Biochemist: Which surface does the binder cover on this target, an ESAT-6-like protein from Nocardia?

The target sequence is MVDYSRDFAFDIDELDQLISRSDGFIGFLADSLDGINNRIATIQQNWHGSAAVAQEDAYREWASGAAAVIDGLTQMYNAAVTARDAYSQAADTNLRMSGG

The starting minibinder, 73 residues long, is MSDEEKFKKIKKRVKKKYKNNPELIKKIIKPVKLYFTLLKGLKKLVDLNPGDKELKEQYEKLEEKFDDFMENI

Modelled complex:
């Protein structure tokens, strides 16, 4: 009982920090992607010839990677929330049983 | 430090920190690995457009924010 209560408090704190950092970083990355896409739309007007092929390939690689990272970070965020909720429910159950 | 060495160090720390949550470890490690690929792709764009200061600044900011996130994960 007591050991589980201390473990839950530590794990909840660590998960809250991961959730907060992930949320902030996902927001930053989404804004960064929008900014980069806007910038690329401006400079694409100057892409010509064989150089345009290389730049289009690099942009496609970037965009694909950005989508994948955002998806992966979102899955990490959701997994952290799920784990935190499970620990919170366990802690709340223990508190009710102890009168608290 | 190389990207491979950085990833190995982060992976070791995450596995230790979240040892009781193996599914969460997987969900953390995957986007960390993908992010190195993301930075590589943007670096190519920066190198192909060397006169574009805005794109370079966005790359440097993205790299800095990633390093910050990884140091605190």
């Amino acid at each position: 009982m007591v050991d589980y209560s201390r473990d839950f408090a530590f794990d909840i704190d660590e998960l809250d920090q991961l959730i907060s950092r992930s949320d902030g970083f996902i927001g930053f990355l989404a804004d960064s992607l929008d900014g980069i896409n806007n910038r690329i739309a401006t400079i694409q007007q100057n892409w010509h010839g064989s150089a345009a092929v290389a730049q289009e390939d690099a942009y496609r690689e970037w965009a694909s990677g950005a989508a994948a990272v955002i998806d992966g970070l979102t899955q990490m965020y959701n997994a952290a929330v799920t784990a935190r909720d499970a620990y919170s429910q366990a802690a709340d159950t223990n508190l009710r049983m102890s009168g608290g | 430090m190389s990207d491979e060495e950085k990833f190995k160090k982060i992976k070791k720390r995450v596995k230790k920190k979240y040892k009781n949550n193996p599914e969460l470890i997987k969900k953390i490690i995957k986007p960390v690995k993908l992010y190195f690929t993301l930075l590589k792709g943007l670096k190519k764009l920066v190198d192909l457009n060397p006169g574009d200061k805005e794109l370079k600044e966005q790359y440097e900011k993205l790299e800095e924010k990633f390093d910050d996130f990884m140091e605190n994960i």

Structural biologist: It covers a long, mostly hydrophobic face formed by the target's helices. Target L18, F25, F28, I36, W62, V69 and M76 line that face, with charged E14, R21, R39 and E61 around it. The binder's second and third helices supply most of the contacts. All the structures we discuss are models of the complex, and the binding outcomes are predicted from them rather than measured.

Biochemist: What does K27R, in the binder's second helix, do in the first round?

Structural biologist: The modelled interface is essentially unchanged. Arginine keeps lysine's hydrogen bond to target Q75 and still lies against M76 and A79, so either long, positive side chain seems to serve. The starting design remains the parent sequence, on which the next mutation is made.

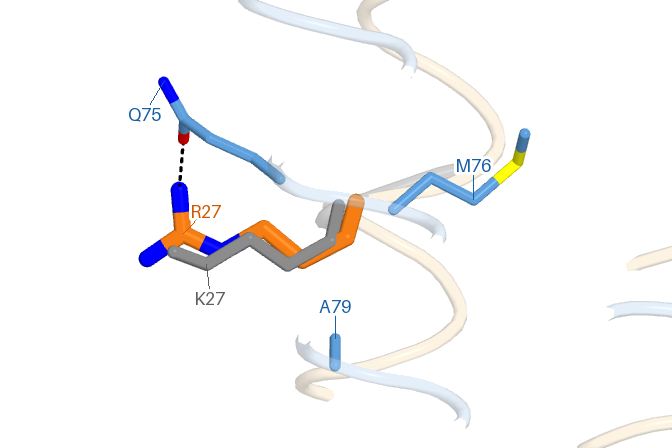
Binder mutation K27R is shown with the old side chain in gray, the new one in orange, and target Q75, M76 and A79 in blue. These views use one predicted model apiece and draw its polar contacts as dashes; a bond that most other predictions lack is treated as absent in the text.

Biochemist: And L45V, farther along that helix?

Structural biologist: Predicted stability stays about the same. Leucine reaches target W47, A58, Y59 and W62, whereas the shorter valine meets I40 and A58. The contacts don't explain why losing those aromatic neighbours costs so little. Leucine stays.

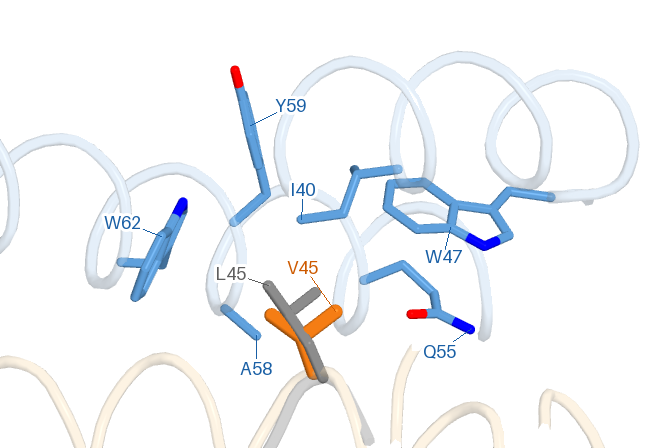
L45V is shown among target I40, W47, A58, Y59 and W62.

Biochemist: What about L42N, a polar substitution in the same helix?

Structural biologist: It is predicted neither to stabilize nor to destabilize the complex, and isn't kept. Leucine touches target I36 and W62. Asparagine gives up I36 but hydrogen-bonds to W62, which may offset the lost hydrophobic contact.

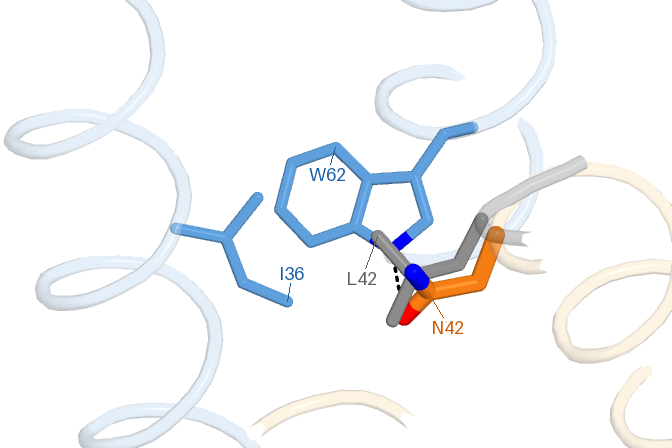
L42N appears beside target I36 and W62.

Biochemist: How does L34M, also in the second helix, fare?

Structural biologist: The modelled interface holds steady. Methionine rests on target A68 just as leucine does, so its longer, more flexible chain finds no new partner. The parent sequence is unchanged.

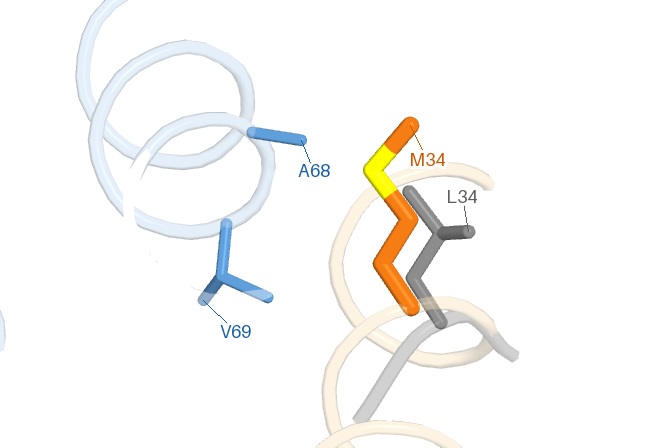
L34M is drawn with target A68 and V69.

Biochemist: What happens with Q58L/F66T/F69W, all in the third helix?

Structural biologist: Together they leave predicted stability much as it was, and none is retained. Binder L58 keeps glutamine's contact with target I36, and T66 settles against target F25, which phenylalanine only grazed. Binder W69 preserves the contacts with target R21, S22, F25 and M76, adding L73 and a hydrogen bond to S22. Elsewhere, some contacts form and others disappear.

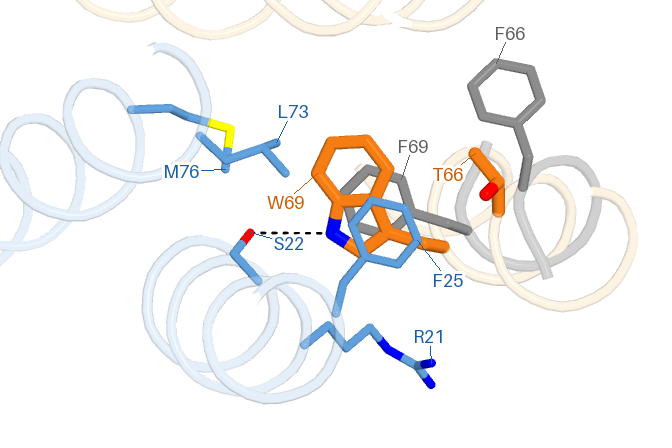
F69W and F66T are shown with target R21, S22, F25, L73 and M76.

Biochemist: And Y35L, in the middle of the second helix?

Structural biologist: The modelled interface improves, and Y35L enters the parent sequence. Leucine touches target F25 and V69, as tyrosine did. Nearby, binder L34 gains target V69, while binder K27 and F69 lose target M76. A smaller side chain with no hydroxyl to accommodate may fit this greasy patch more comfortably, though the contacts alone don't establish that.

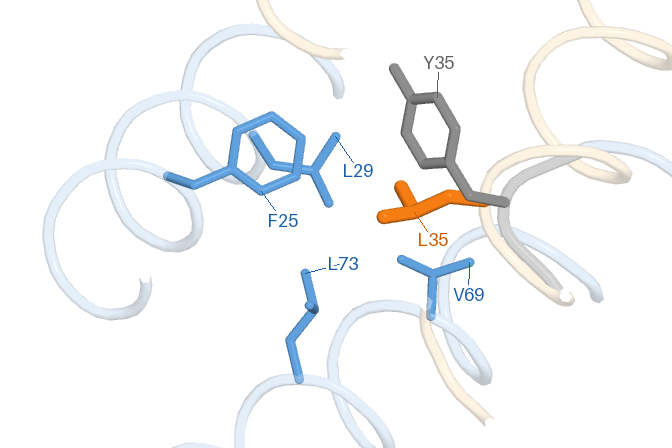
Y35L appears among target F25, L29, V69 and L73.

Biochemist: What does N72E do, near the binder's C terminus?

Structural biologist: It makes no appreciable difference to predicted stability. Asparagine lies against target R21, with a hydrogen bond involving the backbone. Glutamate replaces that bond with a salt bridge, apparently an even trade, so N72 stays.

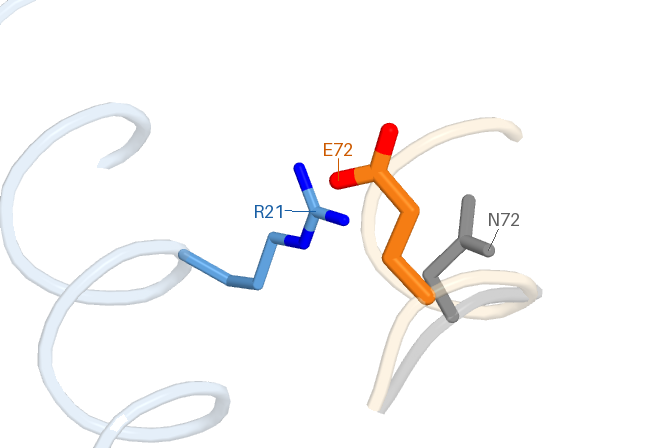
N72E is shown beside target R21.

Biochemist: And F69L, a turn earlier in the third helix?

Structural biologist: The modelled interface is comparable to that of the parent sequence. Phenylalanine now contacts target R21, F25 and L73, while leucine retains only F25. A smaller hydrophobic residue therefore seems tolerable here, although the mutation isn't carried forward.

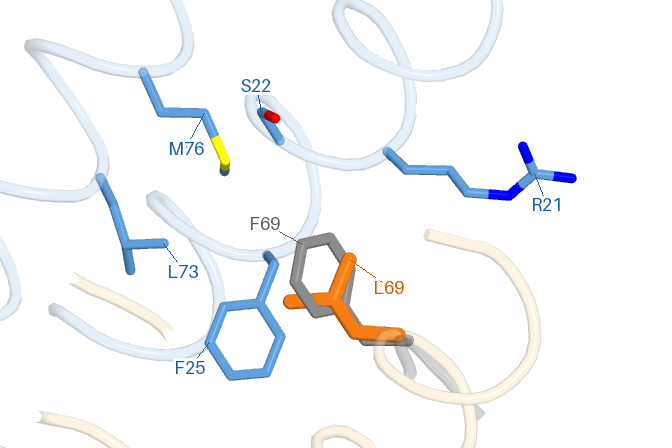
F69L is drawn with target R21, S22, F25, L73 and M76.

Biochemist: How does the round with I25A/K30N/N72Q turn out?

Structural biologist: Predicted stability is level, and the parent sequence stands. In the second helix, neither residue at binder position 25 has a lasting target contact, and N30 merely brushes target G72, where lysine had no steady partner. Binder Q72, an amide like asparagine, still touches and hydrogen-bonds to target R21.

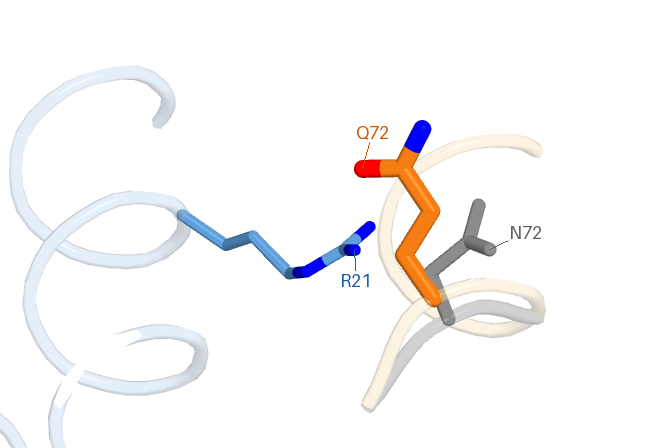
N72Q appears next to target R21.

Biochemist: E54R reverses a charge early in the third helix. What follows?

Structural biologist: The modelled interface neither improves nor deteriorates. Glutamate's salt bridge to target R39 gives way to an arginine lying against R39, with like charges close together. Solvent may soften that repulsion, and binder Q58 gains a hydrogen bond to the backbone of target G35. E54 remains.

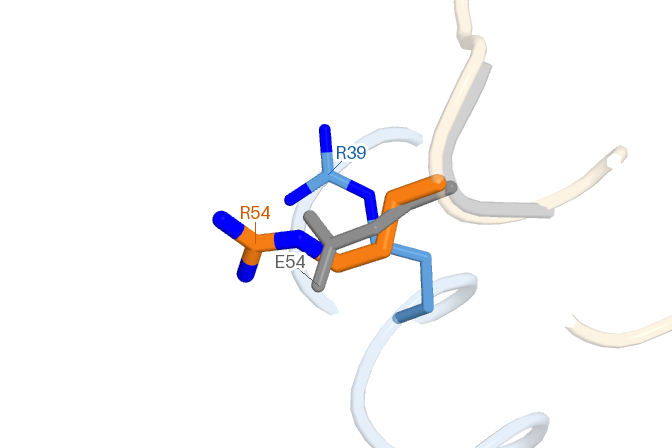
E54R is shown with target R39.

Biochemist: And E54K at the same position?

Structural biologist: Predicted stability is again about equal, and the mutation is set aside. Lysine touches target R39 without a salt bridge, and the same bond to target G35 appears. Both reversals suggest that this salt bridge is dispensable.

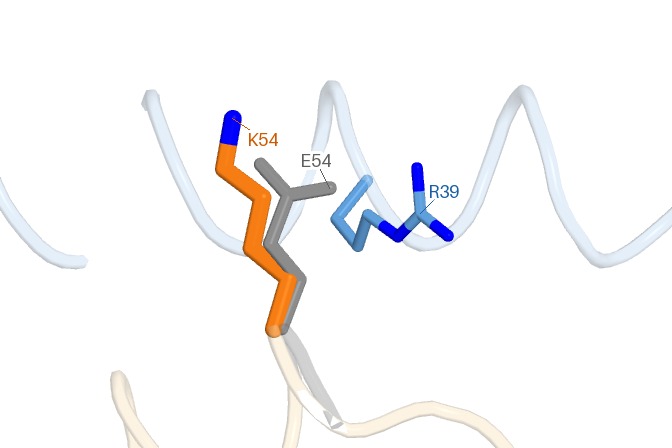
E54K is drawn beside target R39.

Biochemist: What about L42F/Q58F/F69Y, spanning the second and third helices?

Structural biologist: That combination is predicted to stabilize the complex, and all three join Y35L in the parent sequence. Binder F42 sets an aromatic ring against leucine's old partners, target I36 and W62. Binder F58 gives up glutamine's hydrogen bond to the backbone of target I36 and covers G35 and I36, where glycine plausibly leaves room for a ring.

Binder Y69 keeps target R21, F25 and L73 and adds a hydrogen bond to S22. Elsewhere, binder L55 gains target I40 and I43, and binder F66 gains target F25. Broader hydrophobic packing may explain the gain, but no single mutation can take the credit. The earlier W69 also bonded to target S22, in a combination that brought no benefit.

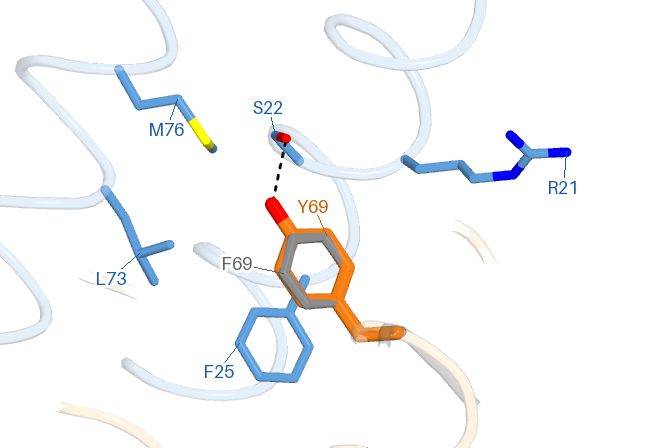
F69Y is shown among target R21, S22, F25, L73 and M76.

Biochemist: What comes of P31N/Y69T/N72D, in the same two helices?

Structural biologist: The modelled interface deteriorates sharply, and the set is dropped. Binder P31 sits against target G72, L73 and M76, whereas asparagine loses M76 and bonds to the backbone of L73. Binder T69 scarcely reaches target F25, giving up tyrosine's other contacts and its hydrogen bond. Binder D72 forms a salt bridge with target R21 in place of the backbone bond. The new polar interactions apparently cannot replace the lost packing, though the blame can't be apportioned.

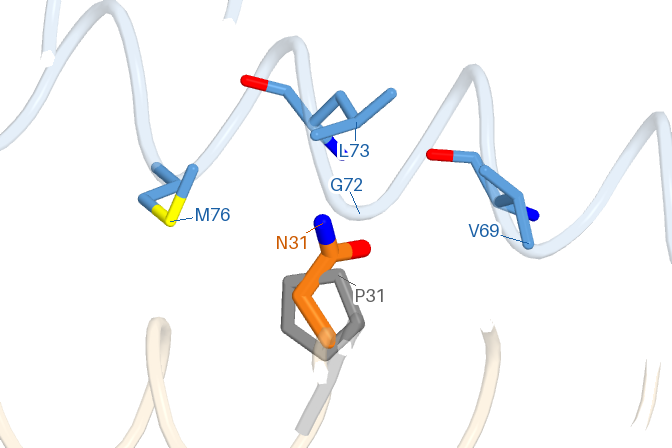
P31N appears with target V69, G72, L73 and M76.

Biochemist: And L45V/D52N/Y69K, which includes the loop between those helices?

Structural biologist: It is predicted to destabilize the complex greatly, so the parent sequence stays. Binder V45 keeps target A58 but loses I40, W47 and Y59. In the loop, neutral N52 forfeits the salt bridge to target R39. Binder K69 lies along target F25 and F28, leaving R21, S22 and L73. L45V alone was tolerated in the starting design, which casts suspicion on the other mutations or on the accumulated losses.

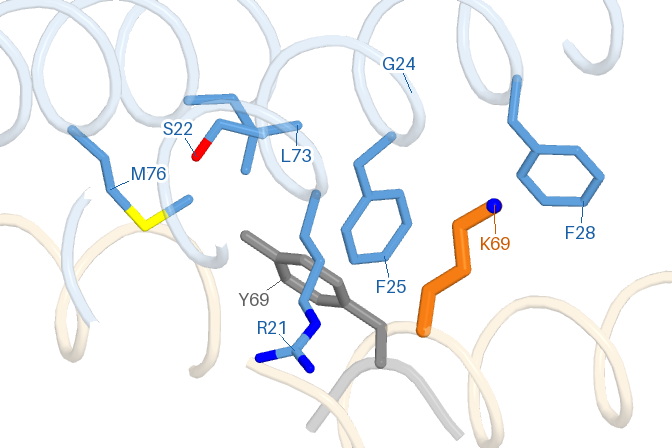
Y69K is drawn with target R21, S22, F25, F28 and L73.

Biochemist: How about K30N/G41S in the second helix, together with K61R in the third?

Structural biologist: There is little change in the modelled interface, and none is adopted. Binder N30 again just skims target G72. Binder S41 meets target E61, where glycine only grazed W62, and binder R61 largely loses lysine's contact with target F28. These look like minor exchanges at the rim.

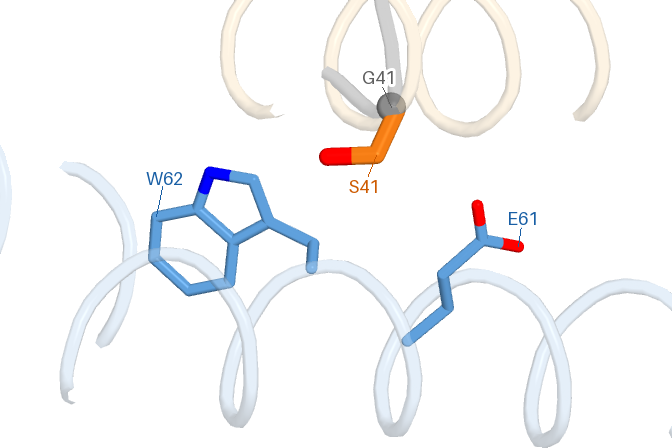
G41S is shown beside target E61 and W62.

Biochemist: What does K65E/F66T/N72E do along the third helix?

Structural biologist: Predicted stability matches that of the parent sequence, which is retained. Binder E65 leans on target F28 as lysine did, suggesting that the contact doesn't depend on charge. Binder T66 keeps target F25 but loses L29, while binder E72 adds a salt bridge to target R21.

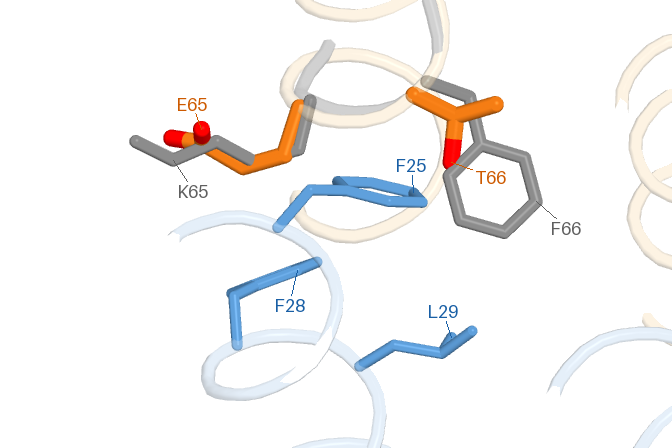
F66T and K65E appear with target F25, F28 and L29.

Biochemist: And Y18W/L38Y/F42W, with larger rings in the first and second helices?

Structural biologist: The modelled interface deteriorates severely, and the set is discarded. Binder W18 extends tyrosine's contact with target L15 to E14 and L18. Binder Y38 still meets target W62, G65, A66 and V69, and W42 still meets target I36 and W62. However, binder N49 loses its packing against target W47, and binder L55 loses target R39 and I40. The extra bulk may wedge the helices apart, but no mutation is isolated here.

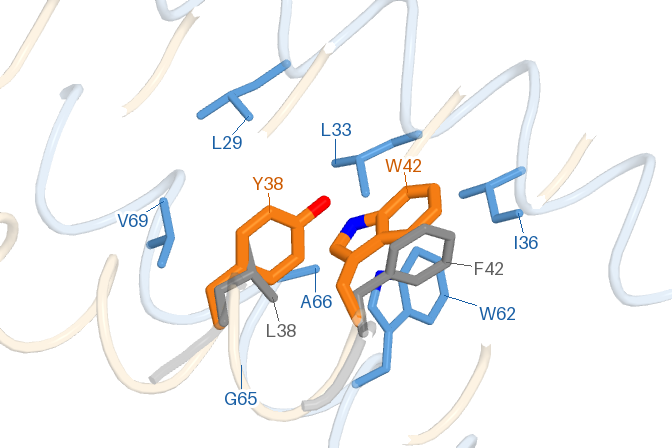
L38Y and F42W are shown among target I36, W62, G65, A66 and V69.

Biochemist: Which design comes out best overall?

Structural biologist: The one carrying Y35L/L42F/Q58F/F69Y, whose interface is confidently modelled and predicted to improve on the start. Its sequence is MSDEEKFKKIKKRVKKKYKNNPELIKKIIKPVKLLFTLLKGFKKLVDLNPGDKELKEFYEKLEEKFDDYMENI

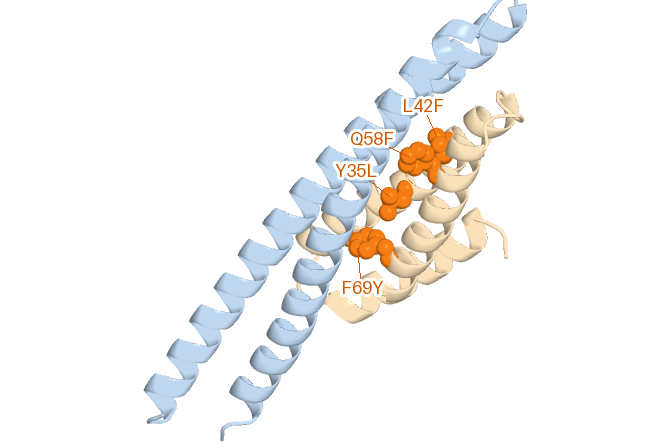
The whole final complex shows the target in pale blue and the binder in pale orange, with side chains that differ from the start as orange spheres.

Biochemist: So what does this target want from a binder?

Structural biologist: The predictions favor a continuous hydrophobic face with side chains sized to fit. On the binder's second helix, that means leucine at 35 against target F25 and V69, alongside the retained P31, L38 and L45. As a group, they favor binder F42 against target I36 and W62, binder F58 over target G35 and I36, and binder Y69 reaching target F25 and S22.

The edges are more permissive, since neither reversing the charge at binder position 54 nor adding a salt bridge at 72 shifts predicted stability. The cautions all come from combined mutations. The predictions disfavor threonine or lysine at binder position 69 when contacts at 31, or at 45 and 52, are also disturbed, and they disfavor enlarging binder positions 18, 38 and 42 together.